# Designing a minibinder against fission yeast Tum1

The binder covers a two-part surface on Tum1, a probable 3-mercaptopyruvate sulfurtransferase from Schizosaccharomyces pombe: a largely hydrophobic patch and a long loop rich in charged residues.

Target sequence: MFSVGKKISFILPIKGVLQKLKDNAQKTVLLDATWYLPTDTKNGKKEYLESRLPGAQYFDIDEAKDHKNPLPHMLPPADEFASYVGKLGIDRNTNVIIYDRKGFFSSPRVFWTFKVFGHEHVFLFPNAFNAWKTEGLELETGEPRTPKPVVYEGAKLNKDLVASFDDIVKVIESPDAAGVHIVDARAHERFLGNVPESRPGLASGHIPTSINIPFTETTAAGITAPKPEEDLEKVFSSHGLTDKSVPIITSCGSGVTASVLFAALKECGFKDVRVYDESWSGYGKRANEDSSLLATGP

Starting design, a helical minibinder of 81 residues: DLTEVEMYIIMAYWLFELAREYLEEGKYDRALQLVNLALKYAHRAHELSKKYGHTDLAEEAKRMIEEIEKLRQEIEDAMQS

Backbone model:
Amino acid sequence: MFSVGKKISFILPIKGVLQKLKDNAQKTVLLDATWYLPTDTKNGKKEYLESRLPGAQYFDIDEAKDHKNPLPHMLPPADEFASYVGKLGIDRNTNVIIYDRKGFFSSPRVFWTFKVFGHEHVFLFPNAFNAWKTEGLELETGEPRTPKPVVYEGAKLNKDLVASFDDIVKVIESPDAAGVHIVDARAHERFLGNVPESRPGLASGHIPTSINIPFTETTAAGITAPKPEEDLEKVFSSHGLTDKSVPIITSCGSGVTASVLFAALKECGFKDVRVYDESWSGYGKRANEDSSLLATGP
Amino acid sequence: DLTEVEMYIIMAYWLFELAREYLEEGKYDRALQLVNLALKYAHRAHELSKKYGHTDLAEEAKRMIEEIEKLRQEIEDAMQS
Repeated sequence: MFSVGKKISFILPIKGVLQKLKDNAQKTVLLDATWYLPTDTKNGKKEYLESRLPGAQYFDIDEAKDHKNPLPHMLPPADEFASYVGKLGIDRNTNVIIYDRKGFFSSPRVFWTFKVFGHEHVFLFPNAFNAWKTEGLELETGEPRTPKPVVYEGAKLNKDLVASFDDIVKVIESPDAAGVHIVDARAHERFLGNVPESRPGLASGHIPTSINIPFTETTAAGITAPKPEEDLEKVFSSHGLTDKSVPIITSCGSGVTASVLFAALKECGFKDVRVYDESWSGYGKRANEDSSLLATGP
Repeated sequence: DLTEVEMYIIMAYWLFELAREYLEEGKYDRALQLVNLALKYAHRAHELSKKYGHTDLAEEAKRMIEEIEKLRQEIEDAMQS
């Protein structure tokens, strides 16, 4: 039986993107959020400057951060977020459609960042370049446009979407805290503690009580798009995540791939999902100094 | 769900507006690139709408071609100043 319940998805296929571009009543900005691991030879900003979806602006997760915090990619203060996106021509009423060249890798981090600061009109466009090419649409090349800056009002951090180290400690100090799941998006061997971390000073292992769902289990064709919702539900249920009301905290190395899990969980209707922004970059340093914070193995 | 004709009309309009913004910024090579692409899509929309018998869309595409050609002339004039 087909049951047509209206579901508002923030993950848009190309025709959904085109519909947003058509909406003359509401301003739309395309964001290129392409980012690569530090060990990668590619550079997202350089690629953006060479080619982009027509009119796209670049969102640099290494610039839009808390510059006073030595940890990578920490959320900026709300006023600095507002200033940053305002320089991109984005105000509170702007439709923001976010893509990355890998497909579904760094764009969820930027999506989460907008959600954290209360921006409701934000969407993900996975597999953007292939979808664009398949429809016979061309990329823009040459010097990108310089948007007119606007004022972004009302940015305020939503603590319901962010977990702190103290939040993690509360979960692990309650052995019967069956009501909260910590989910680690890292590769399995890092979770087990079988390989050293690439950043110095980090313990090898995972947060006690956490479960491992490498983010690649939630994606299709490598990391080009999320799996369909039905398959995502199977992935999560196979890891014991079936109750959509149970609080979930996602973690990874630095908060980028934890945001992939955030987006996938929200698409499946999980109601209470937070990202642990420090992730292993912060936690692993503490676990190196305090073995009660560290687990290894399955 | 958008038809192929509607997609090209949407994209032609989007690119037309972007080309105007680049013209205002004095980025004439980029403005010319985008207005030419807008014109390509408007012509494709016109061609397909006629093929499929969509008379109202064919008229819309024709009006778009005329407006896009005016903008291209403005860009070309600015490039010579």

All structures and affinity changes here are computed predictions, not laboratory observations. Each step modifies the incumbent, the best design so far, and is compared with it.

## Step 1

What do T3L and M7K do in the binder's first helix, where T3 has no steady contact and M7 rests against target L18, E135 and L137?

Predicted affinity barely changes, and the starting design stays. K7 keeps methionine's contacts, adding a salt bridge and a backbone hydrogen bond to target E135. L3 reaches target K15, but binder L2 loses target K15 and L18, so gains and losses may cancel.

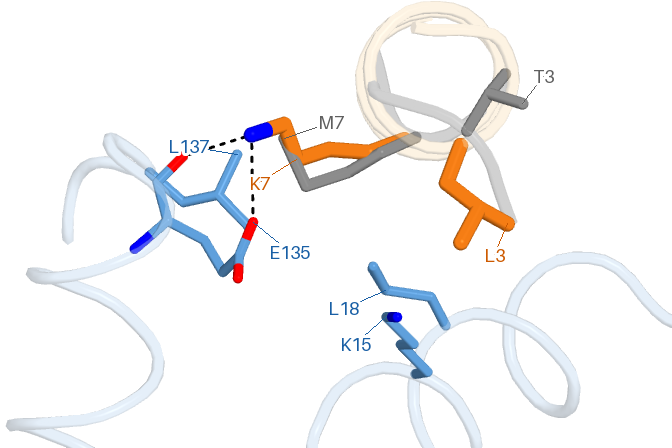
M7K and T3L, with old side chains gray, new ones orange, and target K15, L18, E135 and L137 blue. These views use one predicted model apiece and draw its polar contacts as dashes; a bond that most other predictions lack is treated as absent in the text.

## Step 2

How does T3M alone fare, replacing that same unengaged threonine?

Predicted affinity probably decreases. M3 touches target K15, while binder L2 again loses its contacts and binder E25 stops packing against target T146. Both larger residues tried at position 3 may dislodge their neighbor.

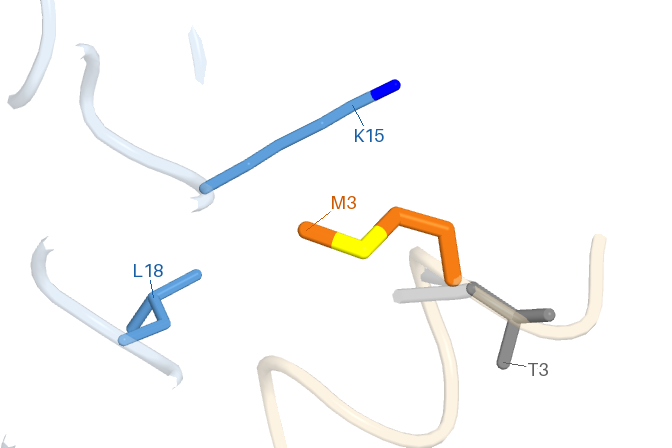
T3M with target K15 and L18.

## Step 3

What if M7K comes with L18F, replacing a first-helix leucine that lies against target P54 and G55?

The pair probably decreases predicted affinity. F18 keeps target G55 but trades P54 for R145, and K7 bonds to target E135 without touching L137. The ring may fit this spot less well than leucine, though it is not tested alone.

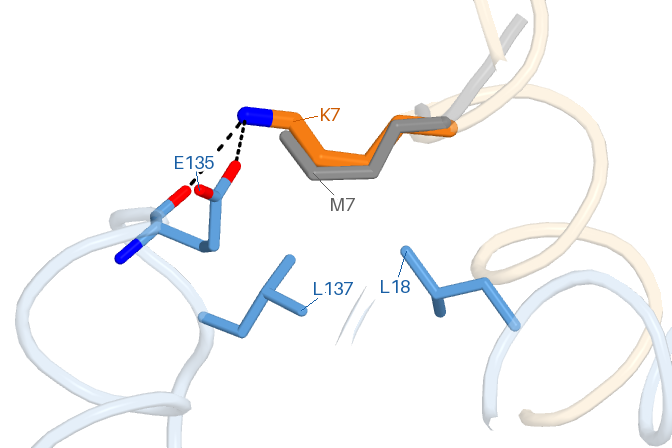
M7K with target L18, E135 and L137.

## Step 4

And M7K with L37I, at a second-helix leucine touching target E138?

Predicted affinity holds level, so neither is kept. I37 preserves the contact, and K7 bonds to target E135 again. Those bonds may only repay the cost of taking charged groups out of water.

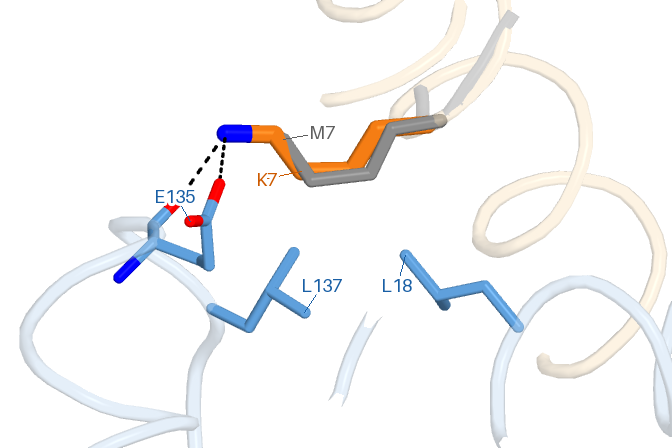
M7K beside target L18, E135 and L137.

## Step 5

What comes of E17D, which shortens a first-helix side chain with no steady target contact?

Predicted affinity increases, and this design becomes the incumbent. D17 makes no steady contact either, but binder E21, one turn away, now packs against its salt-bridge partner, target R145. The benefit is presumably indirect.

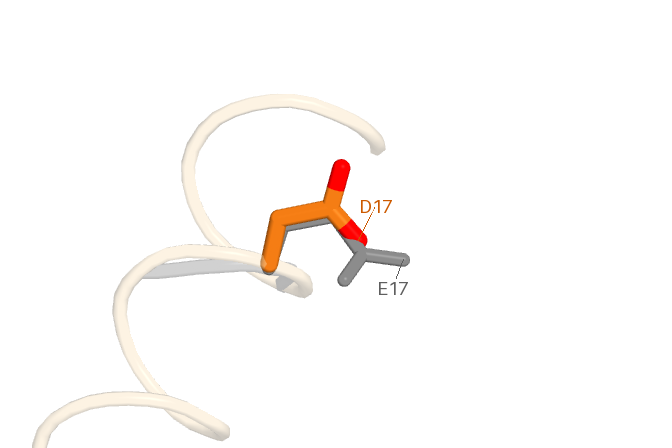
E17D, with no target residue near enough to show.

## Step 6

What happens when M7K and the reversal D17E accompany L37R, putting arginine where leucine touches target E138?

Predicted affinity decreases. Yet R37 adds a salt bridge to target E138 and a hydrogen bond to the backbone of target L139, and K7 makes its usual bonds. Losing D17 may be responsible; the extra polar contacts bring no net gain.

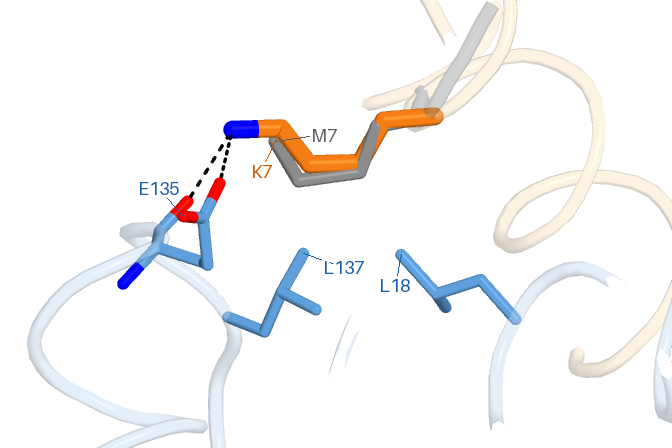
M7K near target L18, E135 and L137.

## Step 7

How do M7K and D17E fare with M11L, at a first-helix methionine nestled against target L18, W132 and L137?

Predicted affinity decreases sharply, and the binder can no longer be placed reliably on the target. The other two substitutions leave a defined complex in step 6, so suspicion falls on M11L. Branched leucine may not fit where flexible methionine does.

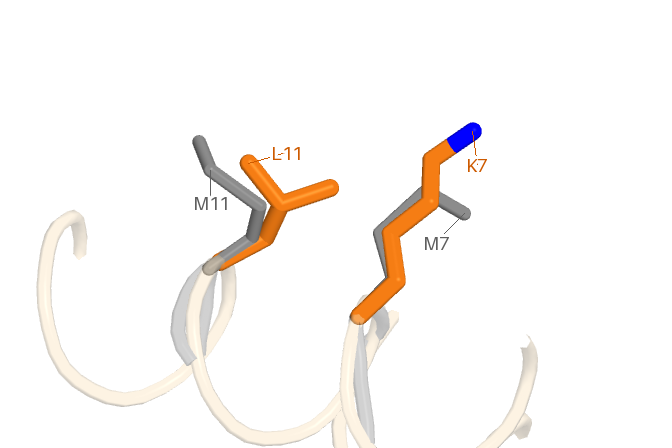
M11L and M7K, with the old binder overlaid on the new pose and no target residue near enough to show.

## Step 8

What if M7K and D17E instead join E6W, at a first-helix glutamate without a steady target partner?

The decrease in predicted affinity is large. W6 leans on target K22 and K7 bonds as before, but binder L2 loses target K15 and L18. The bulky ring or lost negative charge may be unfavorable near these target lysines, although D17E could share the blame.

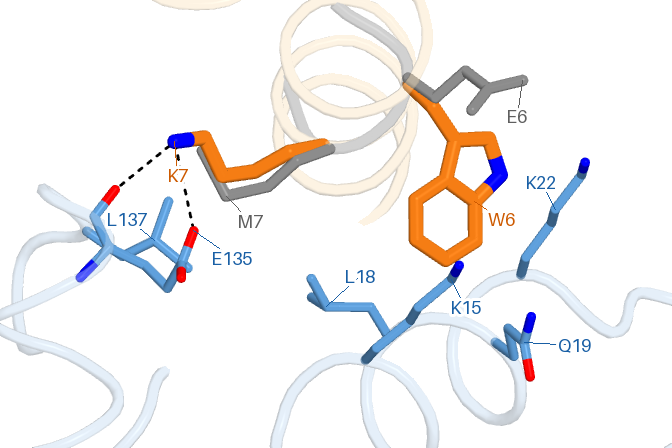
M7K and E6W with target K15, L18, Q19, K22, E135 and L137.

## Step 9

What about M7K with L34M and M64L, where second-helix L34 only grazes target E140 and third-helix M64 has no steady contact?

Predicted affinity increases, and all three enter the incumbent. M34 settles against target E140, K7 bonds to target E135, and L64 stays unengaged, while binder L2 loses some contacts. Methionine's longer reach may help at position 34, but no single substitution can be credited.

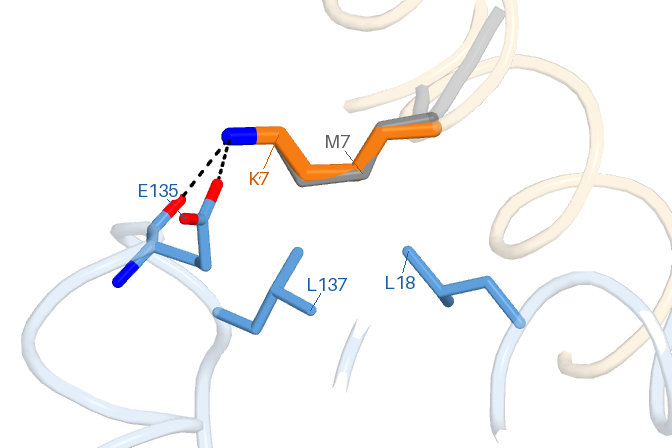
M7K alongside target L18, E135 and L137.

## Step 10

What follows from D17Q with the reversals M34L and L64M, when of the three old residues only M34 touches the target, at E140?

Predicted affinity decreases. L34 still meets target E140 and the other two remain unengaged, so the contacts do not explain the loss. It suggests that at least one of the replaced residues contributes.

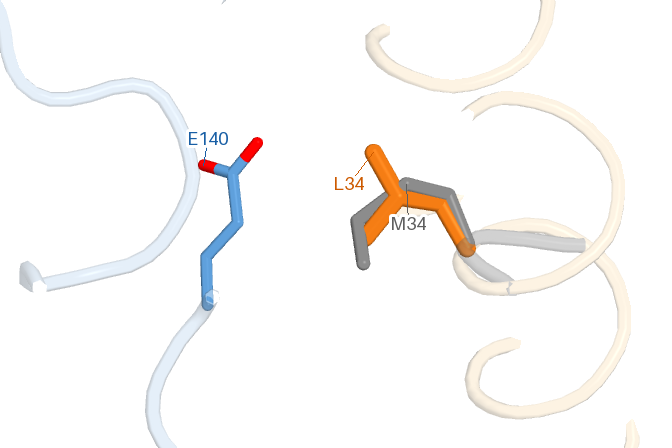
M34L with target E140.

## Step 11

Do R20E and R72L matter, replacing first- and third-helix arginines that lack steady target contacts?

They leave predicted affinity about the same and are not kept. Neither new residue engages the target. Binder E25 gains a hydrogen bond to target T146 while binder L18 loses target R145, perhaps an even trade.

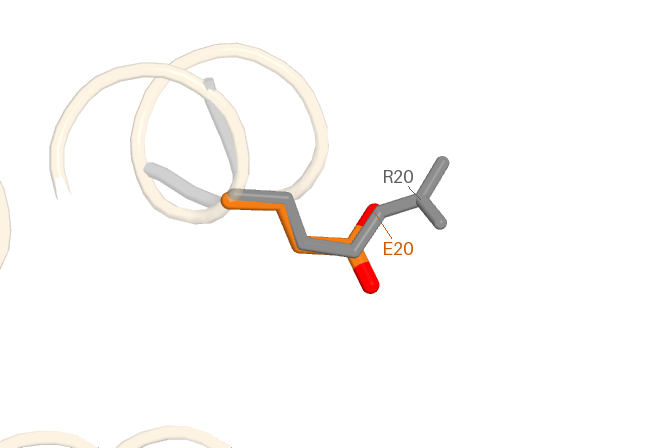
R20E, with no target residue close enough to draw.

## Step 12

How does R20E fare with D17L and Q33E, when of the old residues only second-helix Q33 brushes the target, at T141?

Predicted affinity increases slightly, and all three are carried forward. None makes a steady contact, and binder L18 loses target R145, so the interface offers no explanation. Leucine favors helices more than aspartate does, which might steady the first helix.

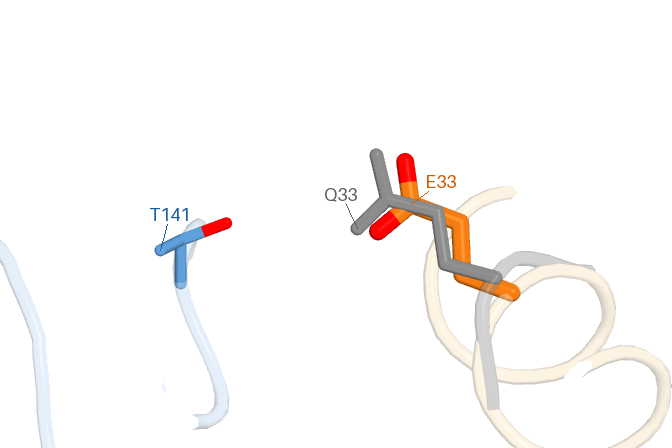
Q33E with target T141.

## Step 13

What does W14F do, given that this first-helix tryptophan touches target L21 and hydrogen-bonds to the backbone of target P54?

Predicted affinity is essentially unchanged, and W14 stays. F14 cannot make the hydrogen bond but lies against target L21, L30 and P54. This wider packing, with new contacts near the binder's N-terminus, may compensate.

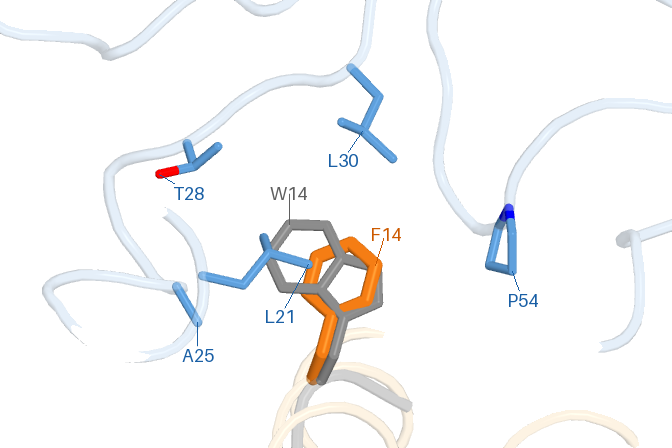
W14F with target L21, A25, T28, L30 and P54.

## Step 14

What if R72L accompanies the reversals E20R and E33Q, all at residues lacking steady target contacts?

No clear change in predicted affinity results, and the incumbent stands. Q33 again grazes target T141, and other binder residues gain contacts with target K22 and A25. Since both reversals are tolerated, L17 may account for the slight gain in step 12.

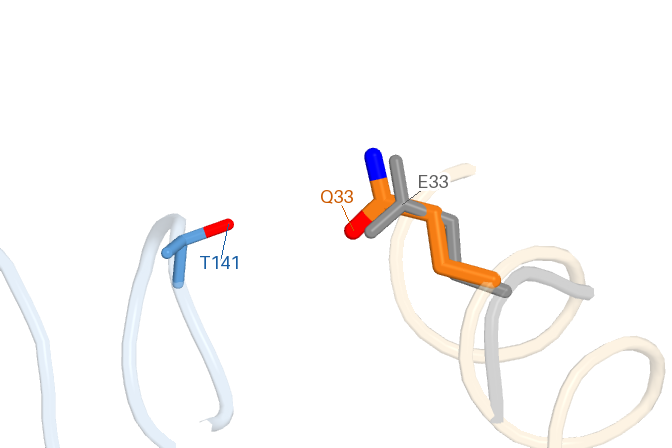
E33Q with target T141.

## Step 15

What does R30H do to a second-helix arginine that sits near the target's positive R52, forms a salt bridge with its E140, touches its G142 and E143, and hydrogen-bonds to its backbone at T141 and E143?

Predicted affinity decreases, so R30 stays. H30 keeps the contacts with target G142 and E143 but loses E140 and T141, and binder K27 loses its bond to target T146. Shorter and mostly neutral, histidine apparently gives up more than it gains by easing repulsion from target R52.

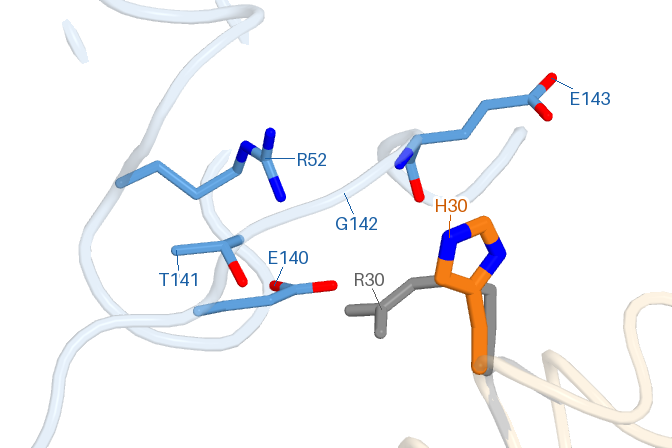
R30H with target R52, E140, T141, G142 and E143.

## Which design comes out best?

The incumbent from step 12 does, with predicted affinity far above the start. It carries M7K, E17L, R20E, Q33E, L34M and M64L.

Final sequence: DLTEVEKYIIMAYWLFLLAEEYLEEGKYDRALEMVNLALKYAHRAHELSKKYGHTDLAEEAKRLIEEIEKLRQEIEDAMQS

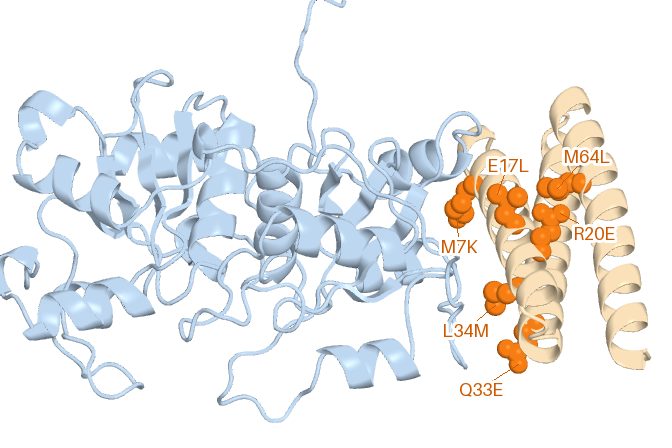
The final complex, with the target pale blue, the binder pale orange, and side chains that differ from the start as orange spheres.

## What does this target want from a binder?

The predictions favor hydrophobic side chains at binder positions 10, 11, 14, 15 and 18, covering target L18, L21, P54, W132 and L137. Methionine appears preferred at 11 and leucine at 18, while tryptophan or phenylalanine serves at 14. Position 7 accepts methionine or lysine.

Along the target's long loop, they favor complementary charges and backbone hydrogen bonds. Binder E21, E24, K27, R30 and K40 pair with target R145, K148, E143, E140 and E138 respectively, supported by binder Y22, E25, M34, L37 and Y41. Of those charge pairs, only the one involving R30 is tested. Position 17 matters without steady contact, and the favored designs carry aspartate or leucine there.

The predictions argue against histidine at 30 and, less certainly, leucine at 11, tryptophan at 6, phenylalanine at 18 and methionine at 3. An added salt bridge does not by itself guarantee higher predicted affinity.